# Nanobody substitutions against bacterial acetyl/propionyl-CoA carboxylase, alpha subunit

Target sequence: MEKEGNKMIGSVLSPMPGIITEIFVQVGDKVNTEDELMILEAMKMENPIVAPVPGTVLEIKVAVQEHVQSDQVLVVIK

Starting nanobody, numbered sequentially rather than by an antibody scheme: EVQLVESGGGVVQPGGSLRLSCVASRITFSILWMAWYRQTPGNQRDWLATIFSSGSTFYADSVKGRFTVSRDNAKNTVYLQMNSLRPEDTALYYCRDFFGTYWGQGTLVTVSS

Backbone model:
Amino acid sequence: MEKEGNKMIGSVLSPMPGIITEIFVQVGDKVNTEDELMILEAMKMENPIVAPVPGTVLEIKVAVQEHVQSDQVLVVIK
Amino acid sequence: EVQLVESGGGVVQPGGSLRLSCVASRITFSILWMAWYRQTPGNQRDWLATIFSSGSTFYADSVKGRFTVSRDNAKNTVYLQMNSLRPEDTALYYCRDFFGTYWGQGTLVTVSS
């Protein structure tokens, strides 16, 4: 059995396959819980991806119009 | 440290049902979506279903109509109700809360005689 995934700083992962249609934040932005970070379009529905914790955006690992897989890292929050 | 613990697996005949549970060990209001995956030997983990805190649910085509995901926020628990099980549903089942969480050990579901 192997352990996978990011920890320590806090990676926000995609909950399902889809396309990133909008990104509302940039590196360095301070966010609070439930602040909208980006929109994931999946199964013809737009789903807000929100901050699960307060913090500062350290890295945005996706781009607008990028196809993402489930469990793919989208953004890192410190 | 955050851990998710899957349970409820077992051996069941084809056509049977099982309900899996996924309990989050951390106390957090920030858990906004959770998902179930499964894995067979030699293959990548397959996404099965996602539930958002709003109650919205999404399913992979392979399980739509047979599996139902639900959540109990008071218990920090997500469930996967699996009906009409088939031998190809035999797998190790995992859940994820999508904020930096390690994969757990999973819970084994065997659909066979």

All structures and effects described here were computed, and none was measured in an experiment.

## The edge of CDR2 and the tip of CDR3

The first mutant carried Y59N in CDR2, where the tyrosine only grazed target M43. Applied to the starting design, which served as the baseline, Y59N was predicted to be binding-neutral and was not kept. The asparagine also grazed target M43, suggesting that the ring had added little.

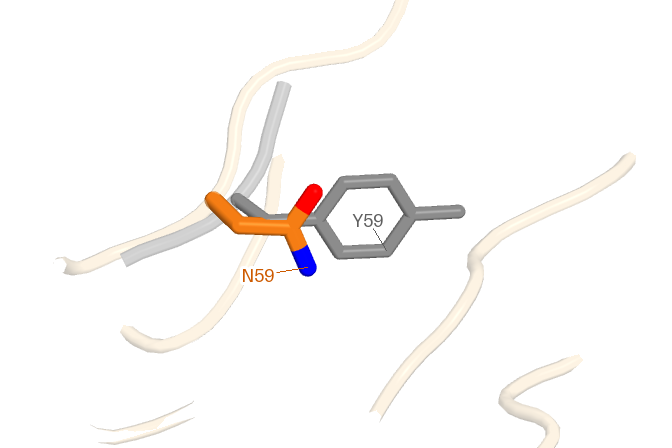
Y59N, with the old side chain gray and the new one orange; target residues, blue in close-ups, are too distant to appear here. Each close-up shows one of several predicted models, with close polar atoms joined by dashes; the discussion ignores those that don't recur across predictions.

F99V replaced a CDR3 ring that lay against target G10, P52 and V53. With F99V included, the binder was expected to underperform the baseline. The mutant could not be placed reliably on the target, but a short, branched valine probably could not cover the same surface.

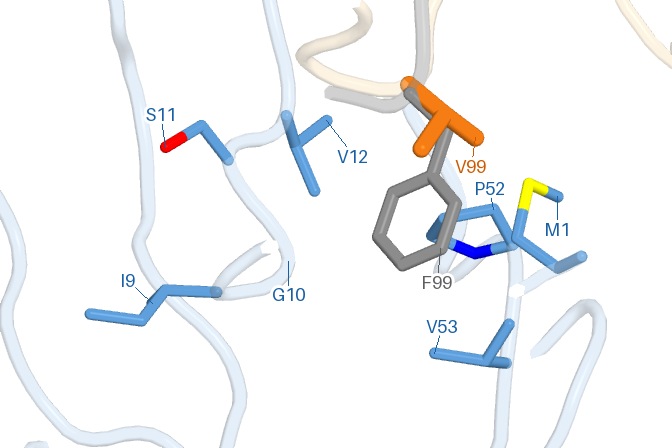
F99V beside target G10, P52 and V53.

F98V changed the neighboring ring, which rested on target L13, S14 and P15 while its backbone hydrogen-bonded to that of L13. In comparison to the baseline, the binder carrying F98V showed a predicted loss of affinity. No dependable binding geometry emerged, so the cause remained open.

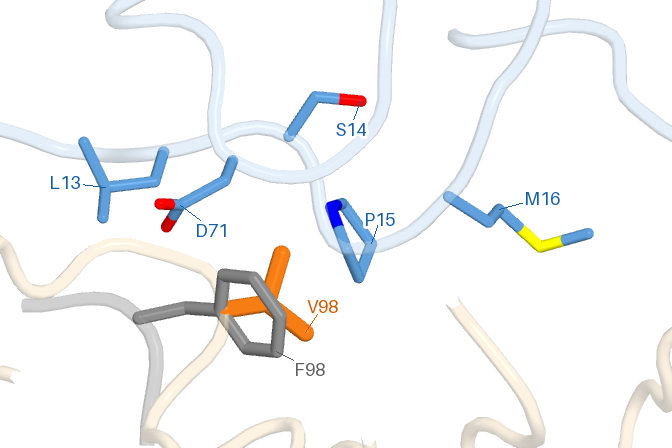
F98V laid onto the earlier design's pose, with target L13, S14 and P15.

F98T put threonine in place of the same ring on target L13, S14 and P15. Once this variant was adopted, the binder was predicted to bind more tightly, and it became the baseline. The nanobody shifted, bringing T98 against target P52, while binder F52 left target N47 and binder F99 left target G10 and V53. Valine is nearly the same shape and had done worse, so the hydroxyl may have favored the new arrangement, although no hydrogen bond to the target accounted for it.

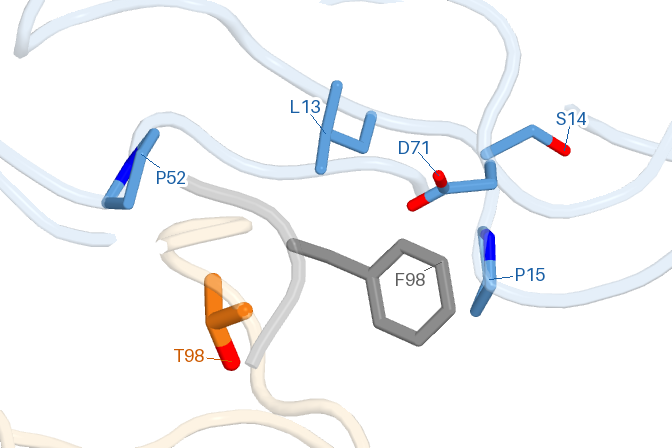
F98T with target L13, S14, P15 and P52.

## CDR2, the methionine patch and the CDR3 flank

F58M altered a CDR2 ring nestled among target M16, M43, M45 and N47. The substitution sharply reduced predicted affinity, and the modelled complex was too uncertain to interpret. Methionine is also hydrophobic, so this patch probably needed the broad, rigid face of a ring, a common partner for methionine sulfur.

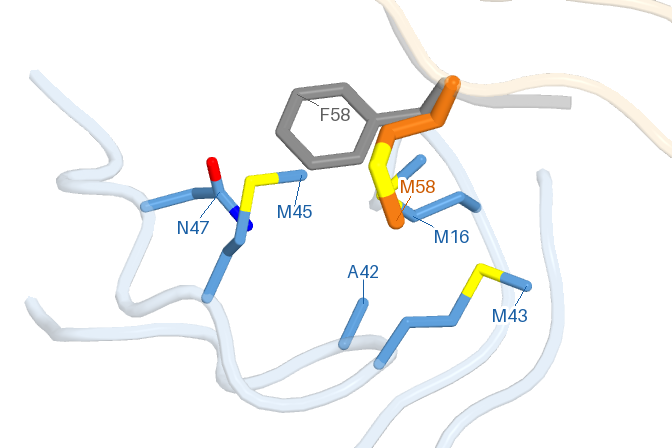
F58M among target M16, M43, M45 and N47.

The next mutant combined F52I, F58S and Y102R. In the baseline, F52 touched target P15 and M16, F58 occupied the methionine patch, and Y102 in CDR3 lay on target E4 and G5. When the three were introduced, predicted binding was greatly weakened, with no trustworthy placement of the binder. Stripping both CDR2 rings from a nonpolar surface was a plausible cause, but the three effects could not be separated.

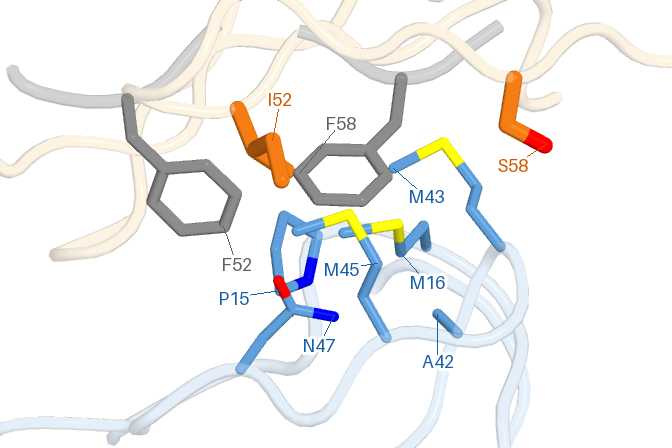
F58S and F52I with target P15, M16, M43 and M45.

F29S in CDR1, S56N in CDR2 and T101I in CDR3 changed three residues that had no consistent contact with the target. Applied together, they favored binding in the model, and all three entered the baseline. S29 stayed free, N56 lay on target M45 and hydrogen-bonded to target N47, and I101 settled against target M8 and I9.

The binder also moved. Its Y37 exchanged target S70 for a hydrogen bond to the target P15 backbone, its T50 and F52 reached target M16 and N47 respectively, and its W33 left target L13. The added polar and hydrophobic contacts probably helped, though this mutant could not assign the gain to any one substitution.

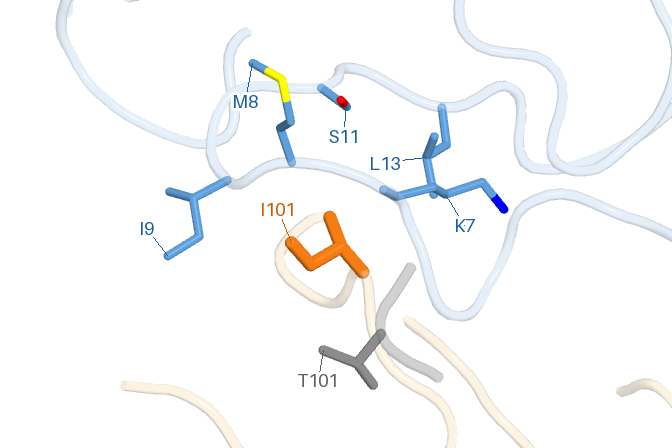
T101I beside target M8, I9 and L13.

## CDR1 and the nearby glutamates

S30R replaced a serine that touched and hydrogen-bonded to target E34. As long as S30R was included, the binder was expected to fall short of the baseline. The arginine formed a salt bridge with that glutamate, and binder W103 gained a hydrogen bond to target E4, so the contacts did not explain the loss. An exposed ion pair may not have repaid the cost of ordering and desolvating a long side chain.

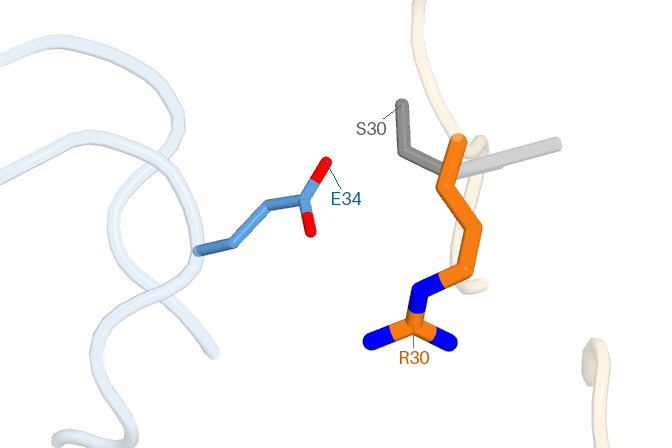
S30R next to target E34.

I31G removed a side chain that made no lasting contact with the target. Compared with the baseline, the binder carrying I31G showed a large gain in predicted affinity, and the substitution was carried forward. G31 made no lasting contact either, while binder T50 lost its hydrogen bond to the target P15 backbone and binder F52 moved off that proline. These changes did not account for the gain. Glycine may have let CDR1 adopt a backbone shape unavailable to isoleucine.

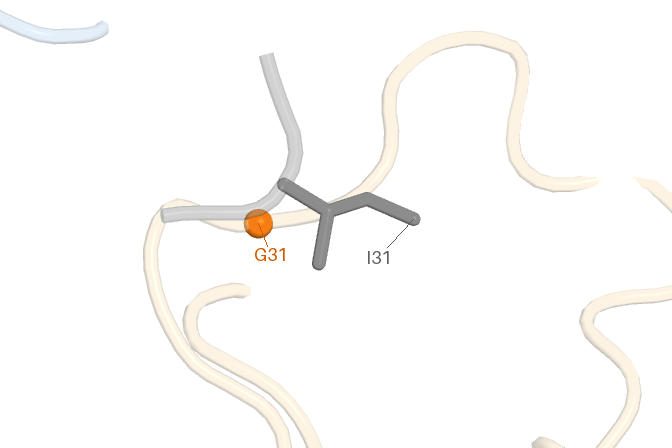
I31G, with no target residue near enough to be drawn.

S30R was then tried on the new baseline, where S30 no longer engaged the target. With this variant in place, the binder was predicted to bind about as before, and serine was retained. R30 merely brushed target E36, while binder R45 and W103 picked up contacts with target E4. The substitution was probably tolerated this time because the serine had no hydrogen bond to the target to give up.

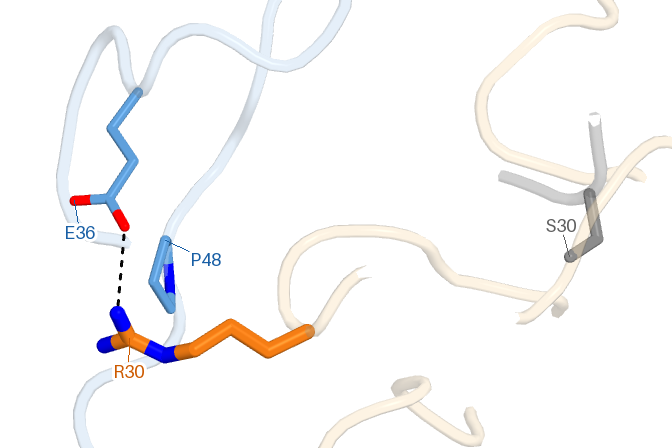
S30R with target E36 and P48, the old binder laid onto the new pose.

## CDR2 and CDR3 around target N47 and P52

F52Q put a polar amide in place of the CDR2 ring that rested on target M16 and N47. The substitution strongly reduced computed affinity. Q52 found no stable partner, and the binder shifted. Binder N56 lost its hydrogen bond to target N47, and binder F58 lost target A42 and N47, which suggested that the ring had also held its neighbors in position.

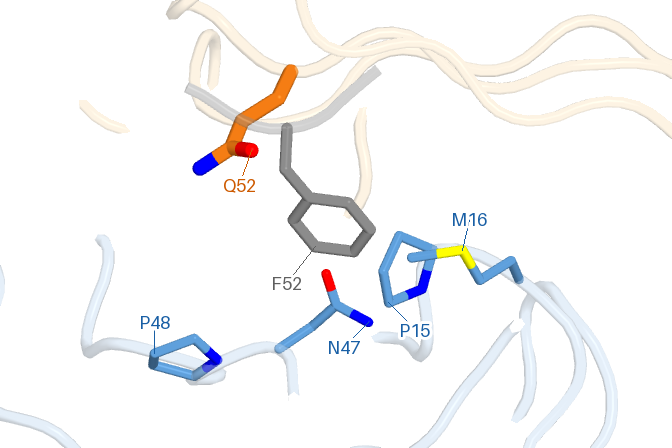
F52Q with target P15, M16, N47 and P48.

F99N changed the CDR3 ring, which by now lay only on target P52. When it was introduced into the baseline, modelled binding was weakened. The asparagine scarcely reached that proline. Together with the earlier valine result, this pointed to a need for a large nonpolar face, such as an aromatic ring offers to proline.

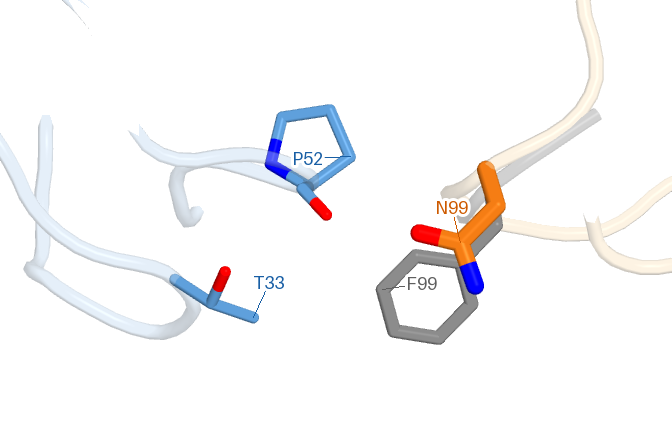
F99N near target T33 and P52.

F52L placed an aliphatic side chain where the ring met target M16 and N47. Applied to the baseline, it was predicted to disfavor binding heavily. Leucine still touched both residues, but binder N56 again lost its bond to target N47, and binder Y37 switched from the target P15 backbone to target S70. As with glutamine, the likely problem was the missing ring shape, for which hydrophobicity alone did not compensate.

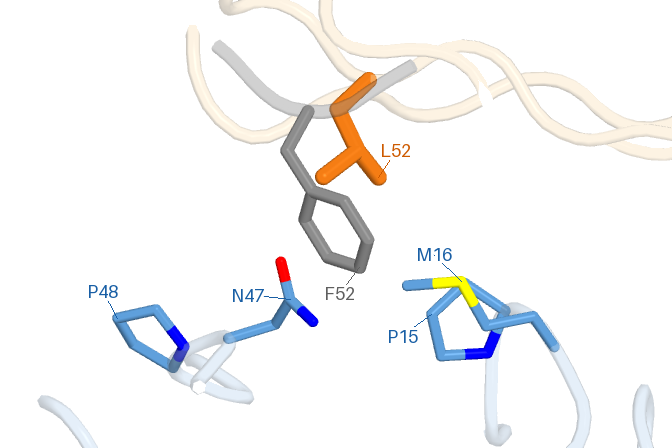
F52L with target P15, M16, N47 and P48.

S54T, N56V and I101D came together. S54 had skimmed target N47, N56 had hydrogen-bonded to it, and I101 had lain against target M8, I9 and L13. With these substitutions included, the binder was expected to trail the baseline by a wide margin, and its position on the target was unresolved. Valine has no side-chain hydrogen-bonding group and aspartate is poorly suited to a nonpolar patch, so either could have contributed.

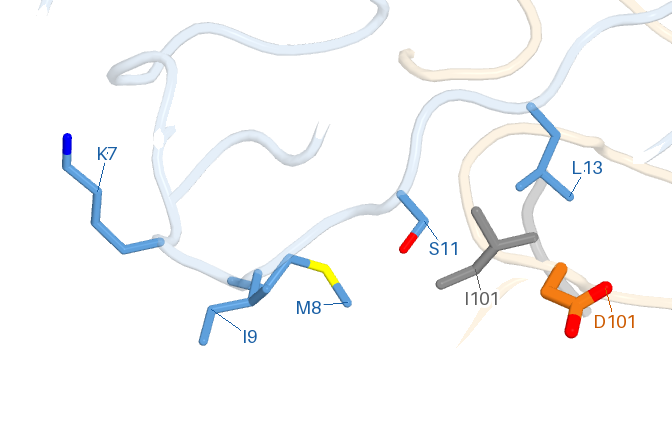
I101D beside target M8, I9 and L13.

N56M changed only the asparagine that hydrogen-bonded to target N47. In comparison to the baseline, this binder showed a large loss of predicted affinity. M56 lay on target M45 without the hydrogen bond, and binder T50 lost contact with target P15. Even beside the methionine patch, this position apparently needed a polar partner for the target's amide.

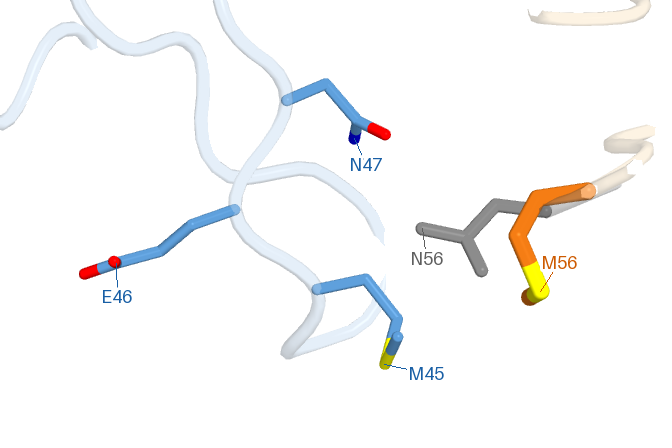
N56M with target M45, E46 and N47.

F58N replaced the ring spanning target M16, A42, M43, M45 and N47. With this variant in place, the binder was predicted to bind far more loosely. N58 reached only target M16 and M43. Like the methionine result, this suggested that the site depended on a flat side chain wide enough to cover the whole patch.

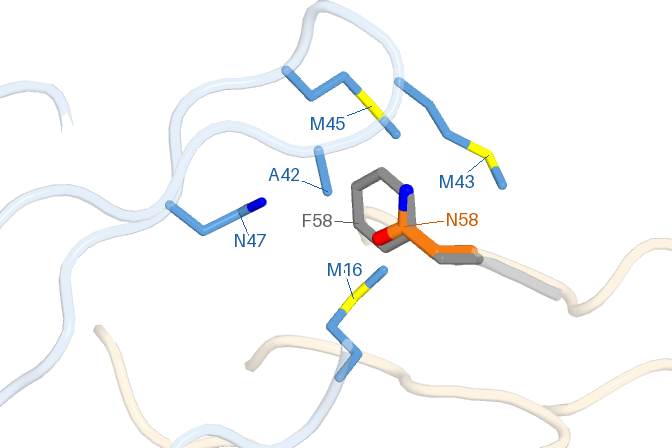
F58N among target M16, A42, M43, M45 and N47.

## The end of CDR1 and the base of CDR3

L32Y enlarged a CDR1 residue that touched target V50. The substitution was neutral with respect to predicted affinity and was not kept. Y32 had no persistent contact and binder F52 left target M16, but binder T28 gained a hydrogen bond to target E34. These changes may have roughly cancelled.

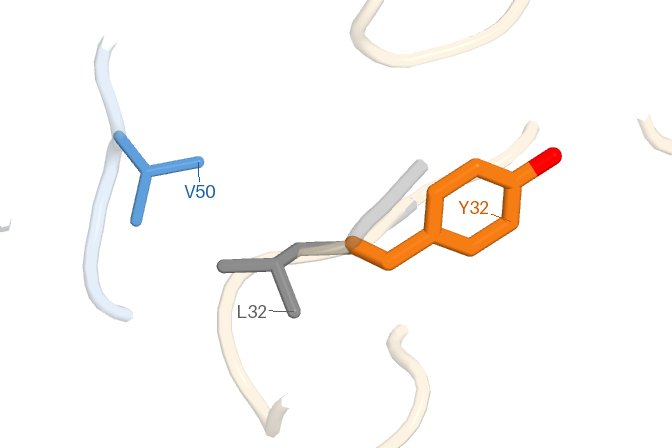
L32Y next to target V50.

R96P replaced the CDR3 arginine that formed a salt bridge with target D71. When it was introduced into the baseline, computed binding was much weaker. P96 did not engage the target, and the binder shifted so that its W47 and T50, instead of its Y37, bonded to the target P15 backbone. Both the lost charge pair and proline's constraint on the backbone were plausible causes.

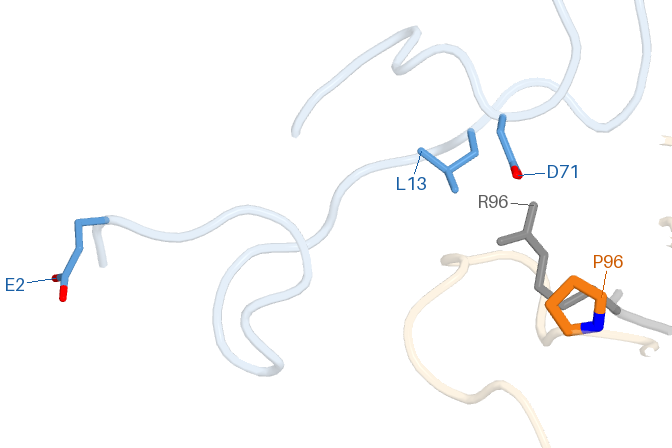
R96P with target E2, L13 and D71.

S29N, L32V and W33D were combined in CDR1, where S29 now hydrogen-bonded to target E34, L32 touched target V50, and W33 rested on target P15. Applied to the baseline, the set disfavored binding in the model. The binder moved, leaving N29 without a partner, V32 on target P52 and D33 still on target P15. Binder Y37 lost its bond to the target backbone, and binder I101 lost target M8. A charge against proline or the lost hydrogen bonds could have been responsible, but no substitution was isolated.

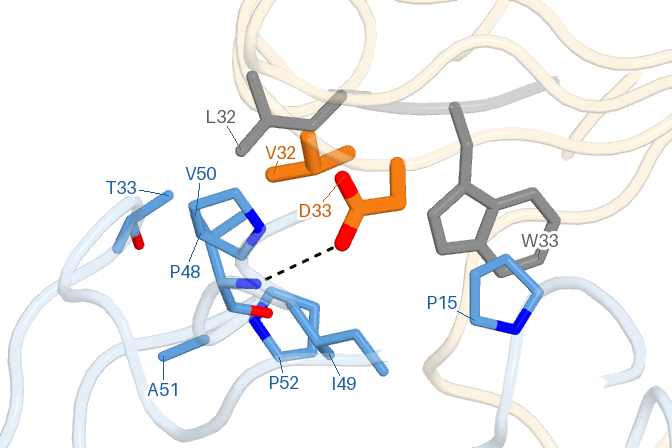
W33D and L32V with target P15, V50 and P52.

## The whole interface

The best design carried F29S, I31G, S56N, F98T and T101I. It was predicted to bind far better than the starting nanobody, and its interface was modelled with confidence.

Final sequence: EVQLVESGGGVVQPGGSLRLSCVASRITSSGLWMAWYRQTPGNQRDWLATIFSSGNTFYADSVKGRFTVSRDNAKNTVYLQMNSLRPEDTALYYCRDTFGIYWGQGTLVTVSS

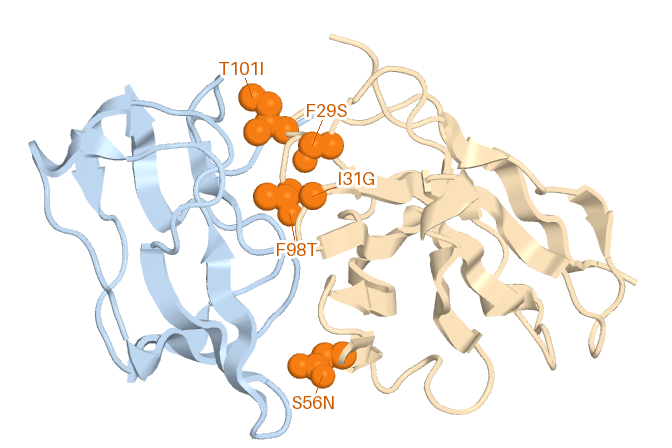
The final complex, with the target pale blue, the binder pale orange and the side chains that differ from the start as orange spheres.

The predictions favored a binder anchored through CDR2, with phenylalanine at 58 across the target's methionine patch, phenylalanine at 52 on target M16 and N47, and asparagine at 56 hydrogen-bonded to target N47. Binder W33, Y37, W47 and T50 surrounded the target's P15 to P17 loop, although none was tested alone.

In CDR3, they favored arginine at 96 opposite target D71, phenylalanine at 99 on target P52, and threonine over phenylalanine or valine at 98. Isoleucine at 101 suited target M8, I9 and L13, on evidence from combined mutants only. In CDR1, glycine at 31 was strongly preferred to isoleucine despite making no steady contact.

The changes to avoid were aliphatic or polar replacements for the binder's rings at 52, 58 and 99, a nonpolar residue at 56, proline at 96 and, less certainly, acidic residues at 33 or 101, where the target presented a nonpolar surface.